Shaping a nanobody against a PIN family toxin

The target is the PIN family toxin component of a toxin-antitoxin system from Aetokthonos hydrillicola.

Target sequence: MLRVVFDTNVLISRLLAPKESLPAQAVRLVMEGANADLFSEATFRELGDVLSRAKFDPYLSREKRLYFLSEIRALSEFVTIHRTLSVCRDPRDDKFLDLVVCGNADYLVTGDEDLLNLHPFEGVSILSPASFLARQ

Starting nanobody, numbered sequentially along the chain: QVQLVESGGGLVQPGGRLRLSCAASGFTEPIVYMQWYRQSPGTERELVAAIILIIDLKDYGDSVKGRFTISRDNAKTTVYLEMNSLKPEDTATYYCSASTRPPTYWGRGTQVTVSS

Folding the sequences together gives this model.
Amino acid sequence: MLRVVFDTNVLISRLLAPKESLPAQAVRLVMEGANADLFSEATFRELGDVLSRAKFDPYLSREKRLYFLSEIRALSEFVTIHRTLSVCRDPRDDKFLDLVVCGNADYLVTGDEDLLNLHPFEGVSILSPASFLARQ
Amino acid sequence: QVQLVESGGGLVQPGGRLRLSCAASGFTEPIVYMQWYRQSPGTERELVAAIILIIDLKDYGDSVKGRFTISRDNAKTTVYLEMNSLKPEDTATYYCSASTRPPTYWGRGTQVTVSS
């Protein structure tokens, strides 16, 4: 049973990319298995904000985006953040580190080089989708 | 007519560099996902690099991470693979693929040979 945090773009790949793409495979493996995909209110808000953007209209209906958000609210594990960090070069990414620490995550799965370069972080493996899948 | 055309392959010495290009044309739907993979005779196809274009999500095979970089032009019609610090083990035919949703389209490949 894995406890996994996905950055926002890796999560969105579930909706955009072919099922055989590595980011989409990583998300499906965790969400469809007996695993915990972790969110905080801050990371869920970011996902909602990003998915609301008009650039996705040619690719994803608004109904499909809202259904995905409702599925996450219903099925994912929401973690209360009691500790905040100031580590990332982009402070907006600190919310993912807050979440991995407060949620006792095993993995943070991301394509962001600034986050990948922090690996390992307080016992958490920060890996690309390809590297994450190669360990499973 | 949908086409993917790879170019930029060739013979190079170990430690050298090459830039591969994959030019996409004839697509009537937006391309969502592009990847480079490689194959040597008698081996299975290996992921080299991939990109989800609209969100600029890049990923790399473990054997090339840190040495190769995938990128695209501003029009999102050409994808590049910058190959640095080349090794004899990188010798292969390199293929580009592009997906709209389904279907996935494939190029004919370009040969890269790394030898002294």

Nothing here rests on measurement; every structure and every effect on binding is a prediction.

The first trial changes the binder's Ile55 to Asn and Leu57 to Trp, both in CDR2, the second of its three binding loops. The starting design, our running best, has no reliable placement on the target, so neither residue has known partners. Does predicted binding increase, decrease or stay unchanged? It decreases, and the pair is dropped. The variant's placement is also uncertain, and either the polar amide or the bulky ring could be responsible.

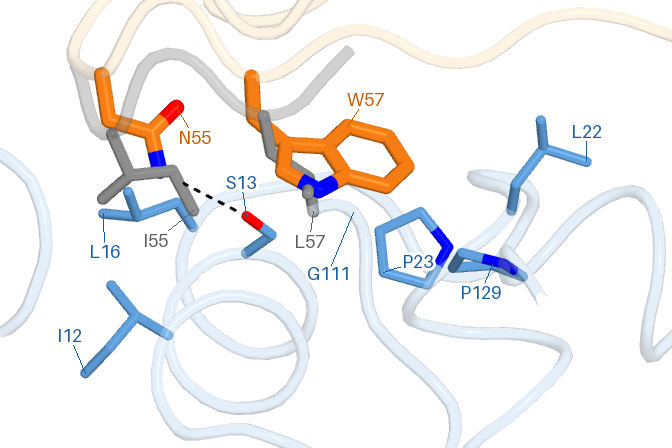
Ile55 to Asn and Leu57 to Trp near target Ile12, Ser13 and Pro23, with old side chains gray, new ones orange and target residues blue. Only one of the repeated predictions is pictured each time, with dashes for its possible hydrogen bonds; some don't hold up in repeat predictions, and the text doesn't count them.

Next, the binder's Arg101, a CDR3 residue with no established contacts, becomes Ser. Is predicted binding better? No, it is about the same, so Arg stays. Shedding a long, positively charged side chain makes little difference to a design that remains unplaced.

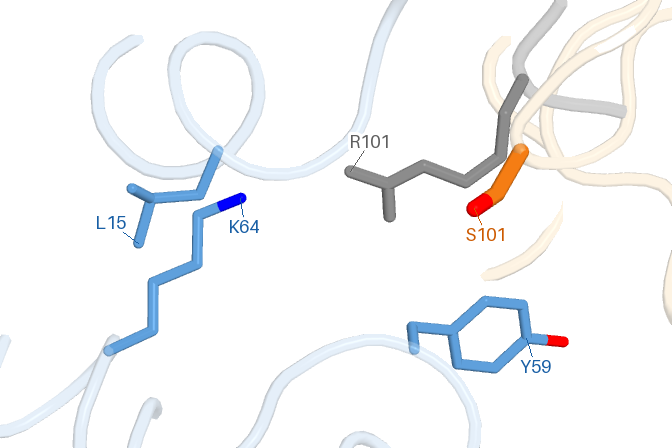
Arg101 to Ser, with target Leu15, Tyr59 and Lys64.

Back in CDR2, the binder's Ile52, its partners likewise unknown, becomes Met. Does this variant retain, exceed or fall short of the running best's predicted binding? It falls short and is set aside. Met is longer and more flexible than branched Ile, which may suit the position less, though there are no dependable contacts to check.

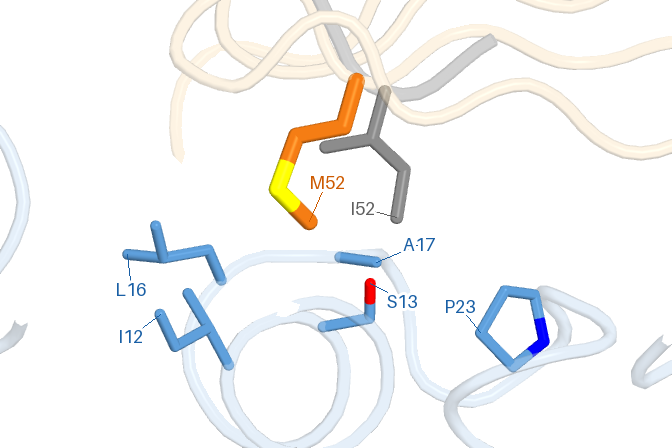
Ile52 to Met, with target Ser13, Leu16, Ala17 and Pro23.

The following trial combines Ile52 to Phe with Ile54 to Asp, again at CDR2 positions without trustworthy contacts. What should happen to target engagement? It probably weakens, and neither substitution is kept. One adds an aromatic ring and the other a negative charge, and their effects cannot be separated.

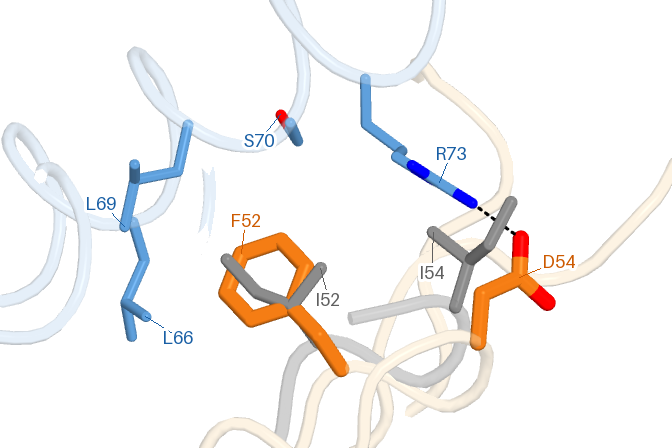
Ile52 to Phe and Ile54 to Asp near target Leu66, Leu69 and Arg73, with the old binder overlaid on the new pose.

Now the binder's Ser99, in CDR3 and without assigned partners, becomes Ile. Is that bad news for binding? Yes, predicted binding suffers, and Ser remains. A larger, greasy side chain could crowd the loop, but with no settled pose that is only a guess.

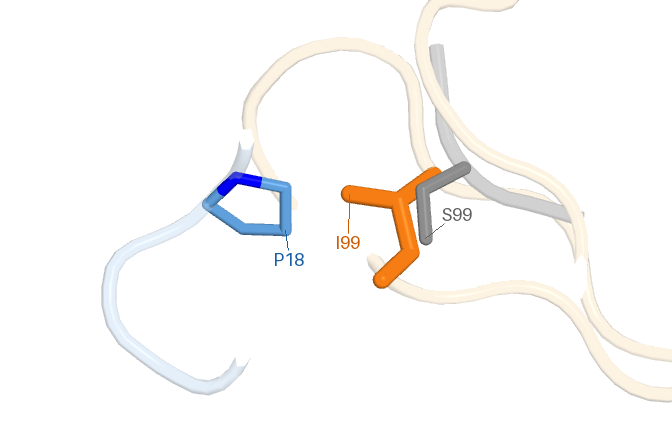
Ser99 to Ile, with target Pro18.

The binder's Ile54, still with no defined neighbors on the target, is changed to Trp. Where does this variant land relative to the running best? Below it in the prediction, so Ile stays. The broad indole ring may be too much bulk here, although the model offers no firm contacts to show it.

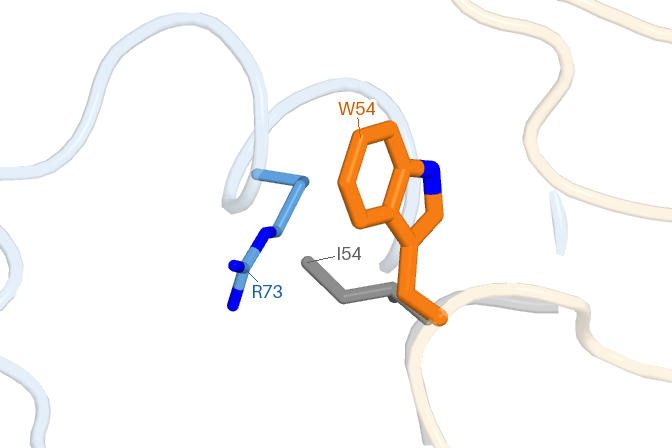
Ile54 to Trp near target Arg73, with the old binder superimposed on the new pose.

In CDR1, the binder's Tyr33, whose contacts are unresolved, becomes Gly. Does computed binding rise, fall or hold? It falls, and Tyr is retained. The variant has no clear pose either, but Gly removes the whole side chain and loosens the backbone, and either could be costly.

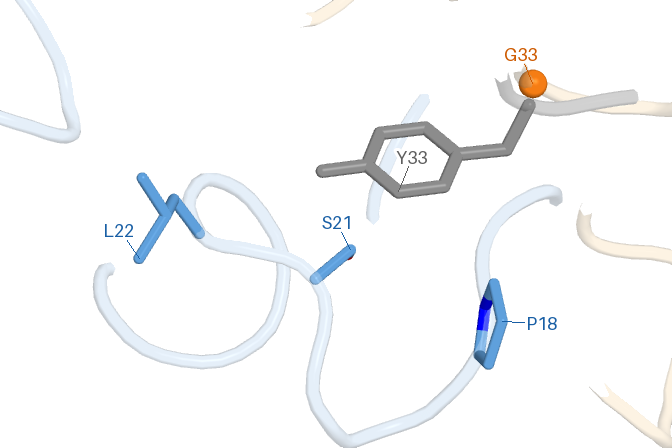
Tyr33 to Gly, with target Pro18, Ser21 and Leu22.

Another trial takes the binder's Ile54, as yet unplaced, to Val. Is binding predicted to be better? Not better, but roughly unchanged, and the starting design remains the running best. Val keeps the branched, hydrophobic character with one carbon fewer, which alone does not settle the pose.

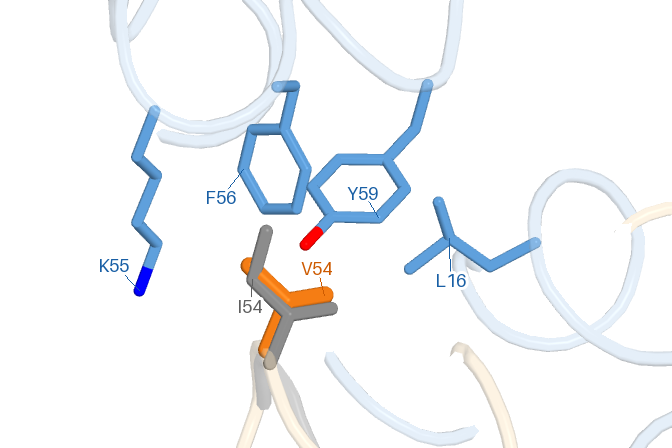
Ile54 to Val, with target Leu16, Lys55, Phe56 and Tyr59.

The binder's Leu57, with no partners yet identified in this design, becomes Lys. Does the variant match, beat or trail the running best? It trails in predicted binding and is discarded. Perhaps a charge is unwelcome in place of a hydrophobic side chain, though the uncertain pose cannot confirm this.

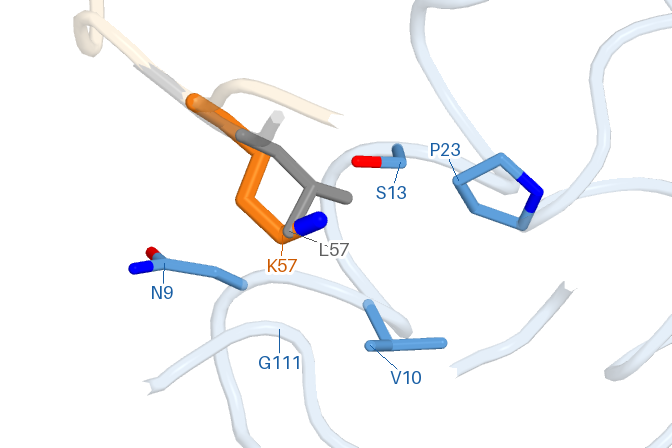
Leu57 to Lys, with target Asn9, Val10 and Pro23.

Now Ile54 to Val is paired with Ile55 to Val, at adjacent CDR2 positions with undetermined contacts. What is the consequence for engagement? It is probably stronger, and this variant becomes the running best.

A credible pose emerges. The binder's Val54 rests against target Leu16, Lys55, Phe56 and Tyr59, and its backbone hydrogen-bonds to that lysine. The binder's Val55 meets target Asn9 and Phe56. Compact hydrophobic side chains plausibly let the loop sit close to these helical residues. Since Val54 alone was neutral, Val55 appears to make the difference, though it may need Val54 beside it.

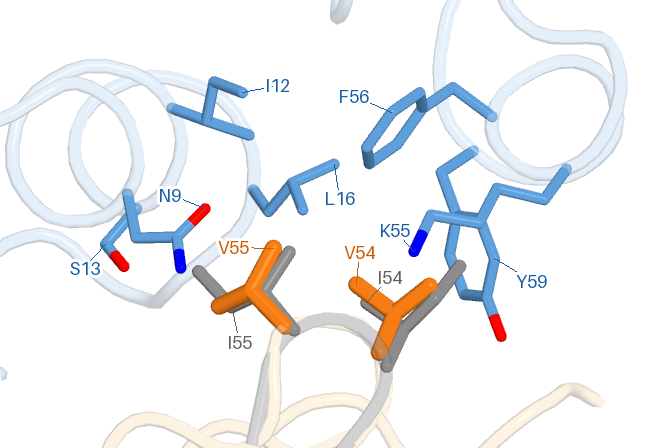
Ile54 to Val and Ile55 to Val, with target Asn9, Leu16, Lys55, Phe56 and Tyr59.

The binder's Val32, in CDR1, lies against target Leu16 and Tyr59, and the next trial makes it Ile. Is that bad for binding? No, predicted binding rises, and Ile32 joins the two valines in the running best. It keeps both partners and also reaches target Ala17, so the extra carbon likely fills out a hydrophobic patch.

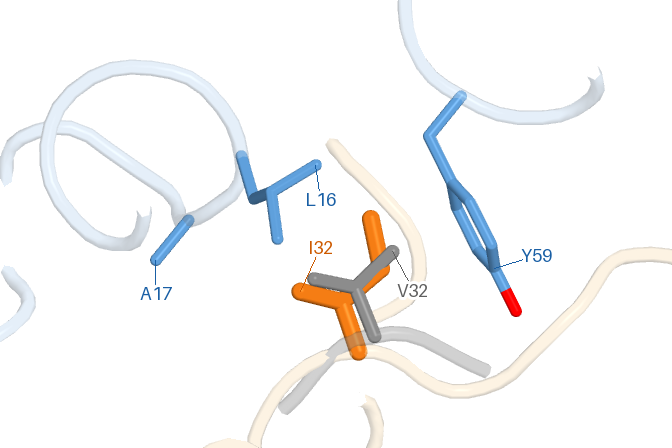
Val32 to Ile, with target Leu16, Ala17 and Tyr59.

The binder's Val55, which sits against target Asn9 and Phe56, is replaced by Arg. Where does that leave the variant relative to the running best? Far below it in the prediction, so Val stays. The pose is no longer reliable. A long, charged side chain probably fits poorly where a small hydrophobic one nestled beside an aromatic ring.

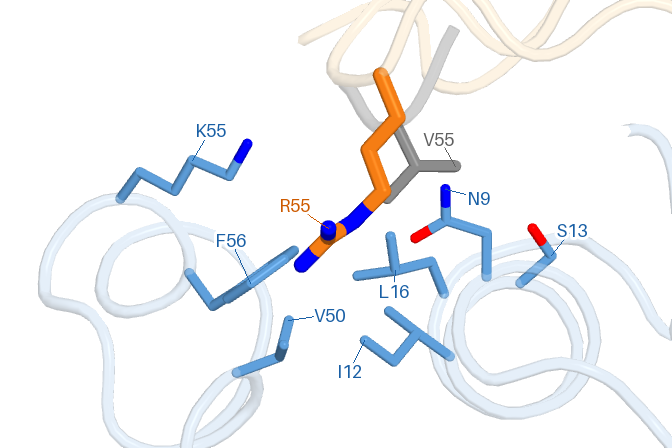
Val55 to Arg near target Asn9, Ile12 and Phe56, with the variant overlaid on the earlier design's pose.

The binder's Leu57, now seen to contact target Val10 and Pro23, becomes Asn. Is predicted binding increased, decreased or unchanged? It is sharply decreased, and Leu is kept. The model can no longer place the binder with confidence. Asn is near Leu in size but polar, which suggests that these nonpolar partners need a hydrophobic surface, as the earlier Lys result also implies.

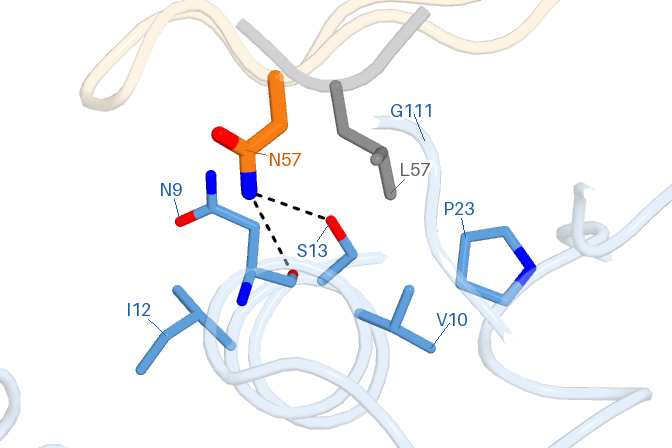
Leu57 to Asn, with target Asn9, Val10 and Pro23.

The binder's Asp59, in CDR2, hydrogen-bonds to target Ser128 and to the backbone of Ala130, a residue it also leans on. Is predicted binding better with His in its place? No, it is much worse, and Asp remains. The variant loses its well-defined pose. Target Ala130 lies near the start of a helix, where exposed backbone NH groups welcome a carboxylate, and a larger, mostly neutral ring probably cannot stand in.

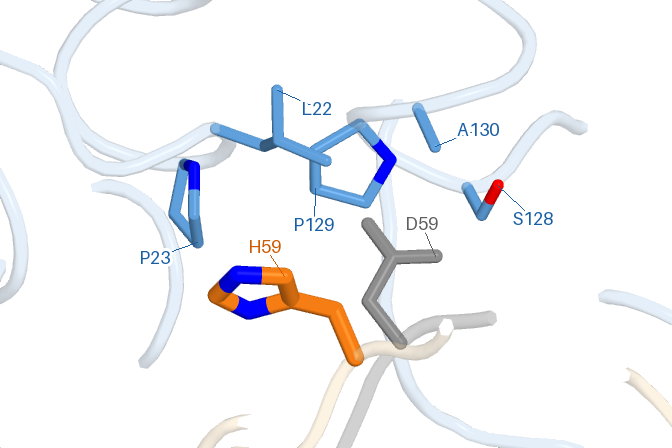
Asp59 to His, with target Ser128, Pro129 and Ala130.

The binder's Ile52, which touches target Ser13 and Pro23 in the running best, is changed to Val. Does the variant retain, exceed or fall short of that design's predicted binding? It exceeds it by a wide margin and becomes the new running best.

Val52 keeps Ser13 but gives up Pro23. Nearby, the binder's Val55 gains target Ile12, while its Val54 loses target Leu16. These exchanges do not by themselves explain so large a gain. The smaller side chain may let CDR2 seat more comfortably, an idea consistent with the poorer results for Met and for the pair containing Phe.

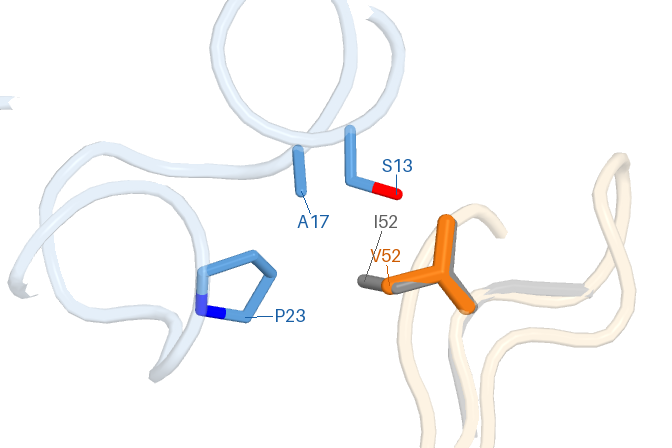
Ile52 to Val, with target Ser13, Ala17 and Pro23.

With Val52 in place, the binder's Leu57 lies against target Asn9 and Val10, and this trial makes it Pro. What follows for engagement? It is probably far weaker, and the substitution is dropped. The placement becomes doubtful again. Pro is nonpolar, but it lacks the reach of Leu and constrains the backbone, so hydrophobicity alone seems insufficient.

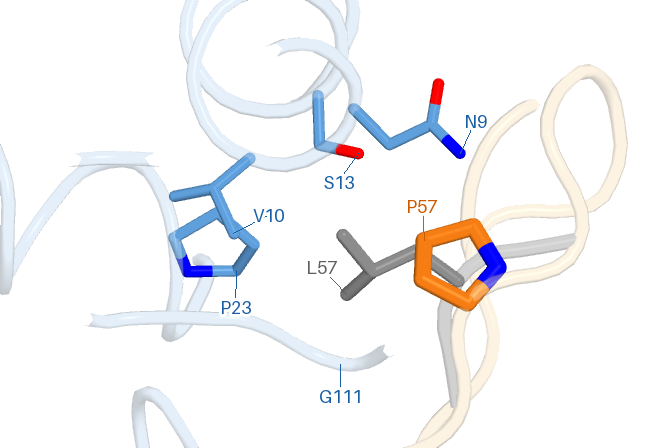
Leu57 to Pro, with target Asn9, Val10 and Ser13.

Lys58 to Asn is then combined with Asp59 to Trp in CDR2. The binder's Lys58 only grazes target Gly111, while its Asp59 contacts target Leu22 and Ala130 and hydrogen-bonds to Ser128 and the Ala130 backbone. Is this bad news for binding? Yes, predicted binding suffers badly, and neither substitution is kept. No dependable pose survives. Losing the carboxylate is the likelier cause, given the His result, but Asn58 may contribute.

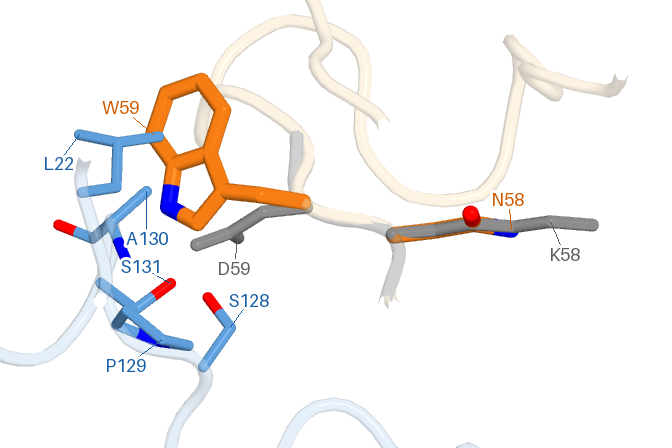
Lys58 to Asn and Asp59 to Trp near target Leu22, Ser128 and Ala130, with the variant superimposed on the earlier design's pose.

The best design overall carries Val32 to Ile, Ile52 to Val, Ile54 to Val and Ile55 to Val. It is predicted to bind far better than the start, with a confidently modelled interface.

Final sequence: QVQLVESGGGLVQPGGRLRLSCAASGFTEPIIYMQWYRQSPGTERELVAAIVLVVDLKDYGDSVKGRFTISRDNAKTTVYLEMNSLKPEDTATYYCSASTRPPTYWGRGTQVTVSS

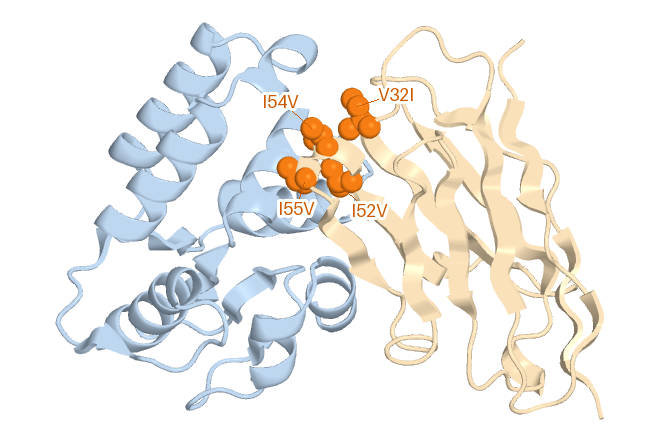
The whole final complex, with the target pale blue, the binder pale orange and the side chains that differ from the start as orange spheres.

For this target, the predictions favor compact hydrophobic side chains in CDR2. The binder's Val52 meets target Ser13, its Val55 meets Asn9, Ile12 and Phe56, and its Leu57 meets Asn9 and Val10. Its Val54 covers target Phe56 and Tyr59 and forms a backbone hydrogen bond to Lys55, although Val and Ile fared alike when compared directly there.

In CDR1, the predictions favor the slightly larger Ile32 against target Leu16, Ala17 and Tyr59. They also favor keeping the binder's Tyr33, which lies against target Pro18 and Ser21 and hydrogen-bonds to the Leu22 backbone, and its small Ser99, which also touches Pro18.

The binder's Asp59 appears to be the polar anchor, bonding to target Ser128 and the Ala130 backbone. Untested contacts complete the interface: the binder's Pro30 meets target Tyr59, its framework Leu47 meets target Leu22, and its framework Asp62 and Lys65 hydrogen-bond to target Ser131.

The predictions argue against bulkier side chains at binder positions 52, 54 and 99, Arg at 55, Lys, Asn or Pro at 57, Gly at 33, and a ring in place of Asp59. What they favor is a close fit, adjusted a carbon at a time, with the hydrogen bonds preserved.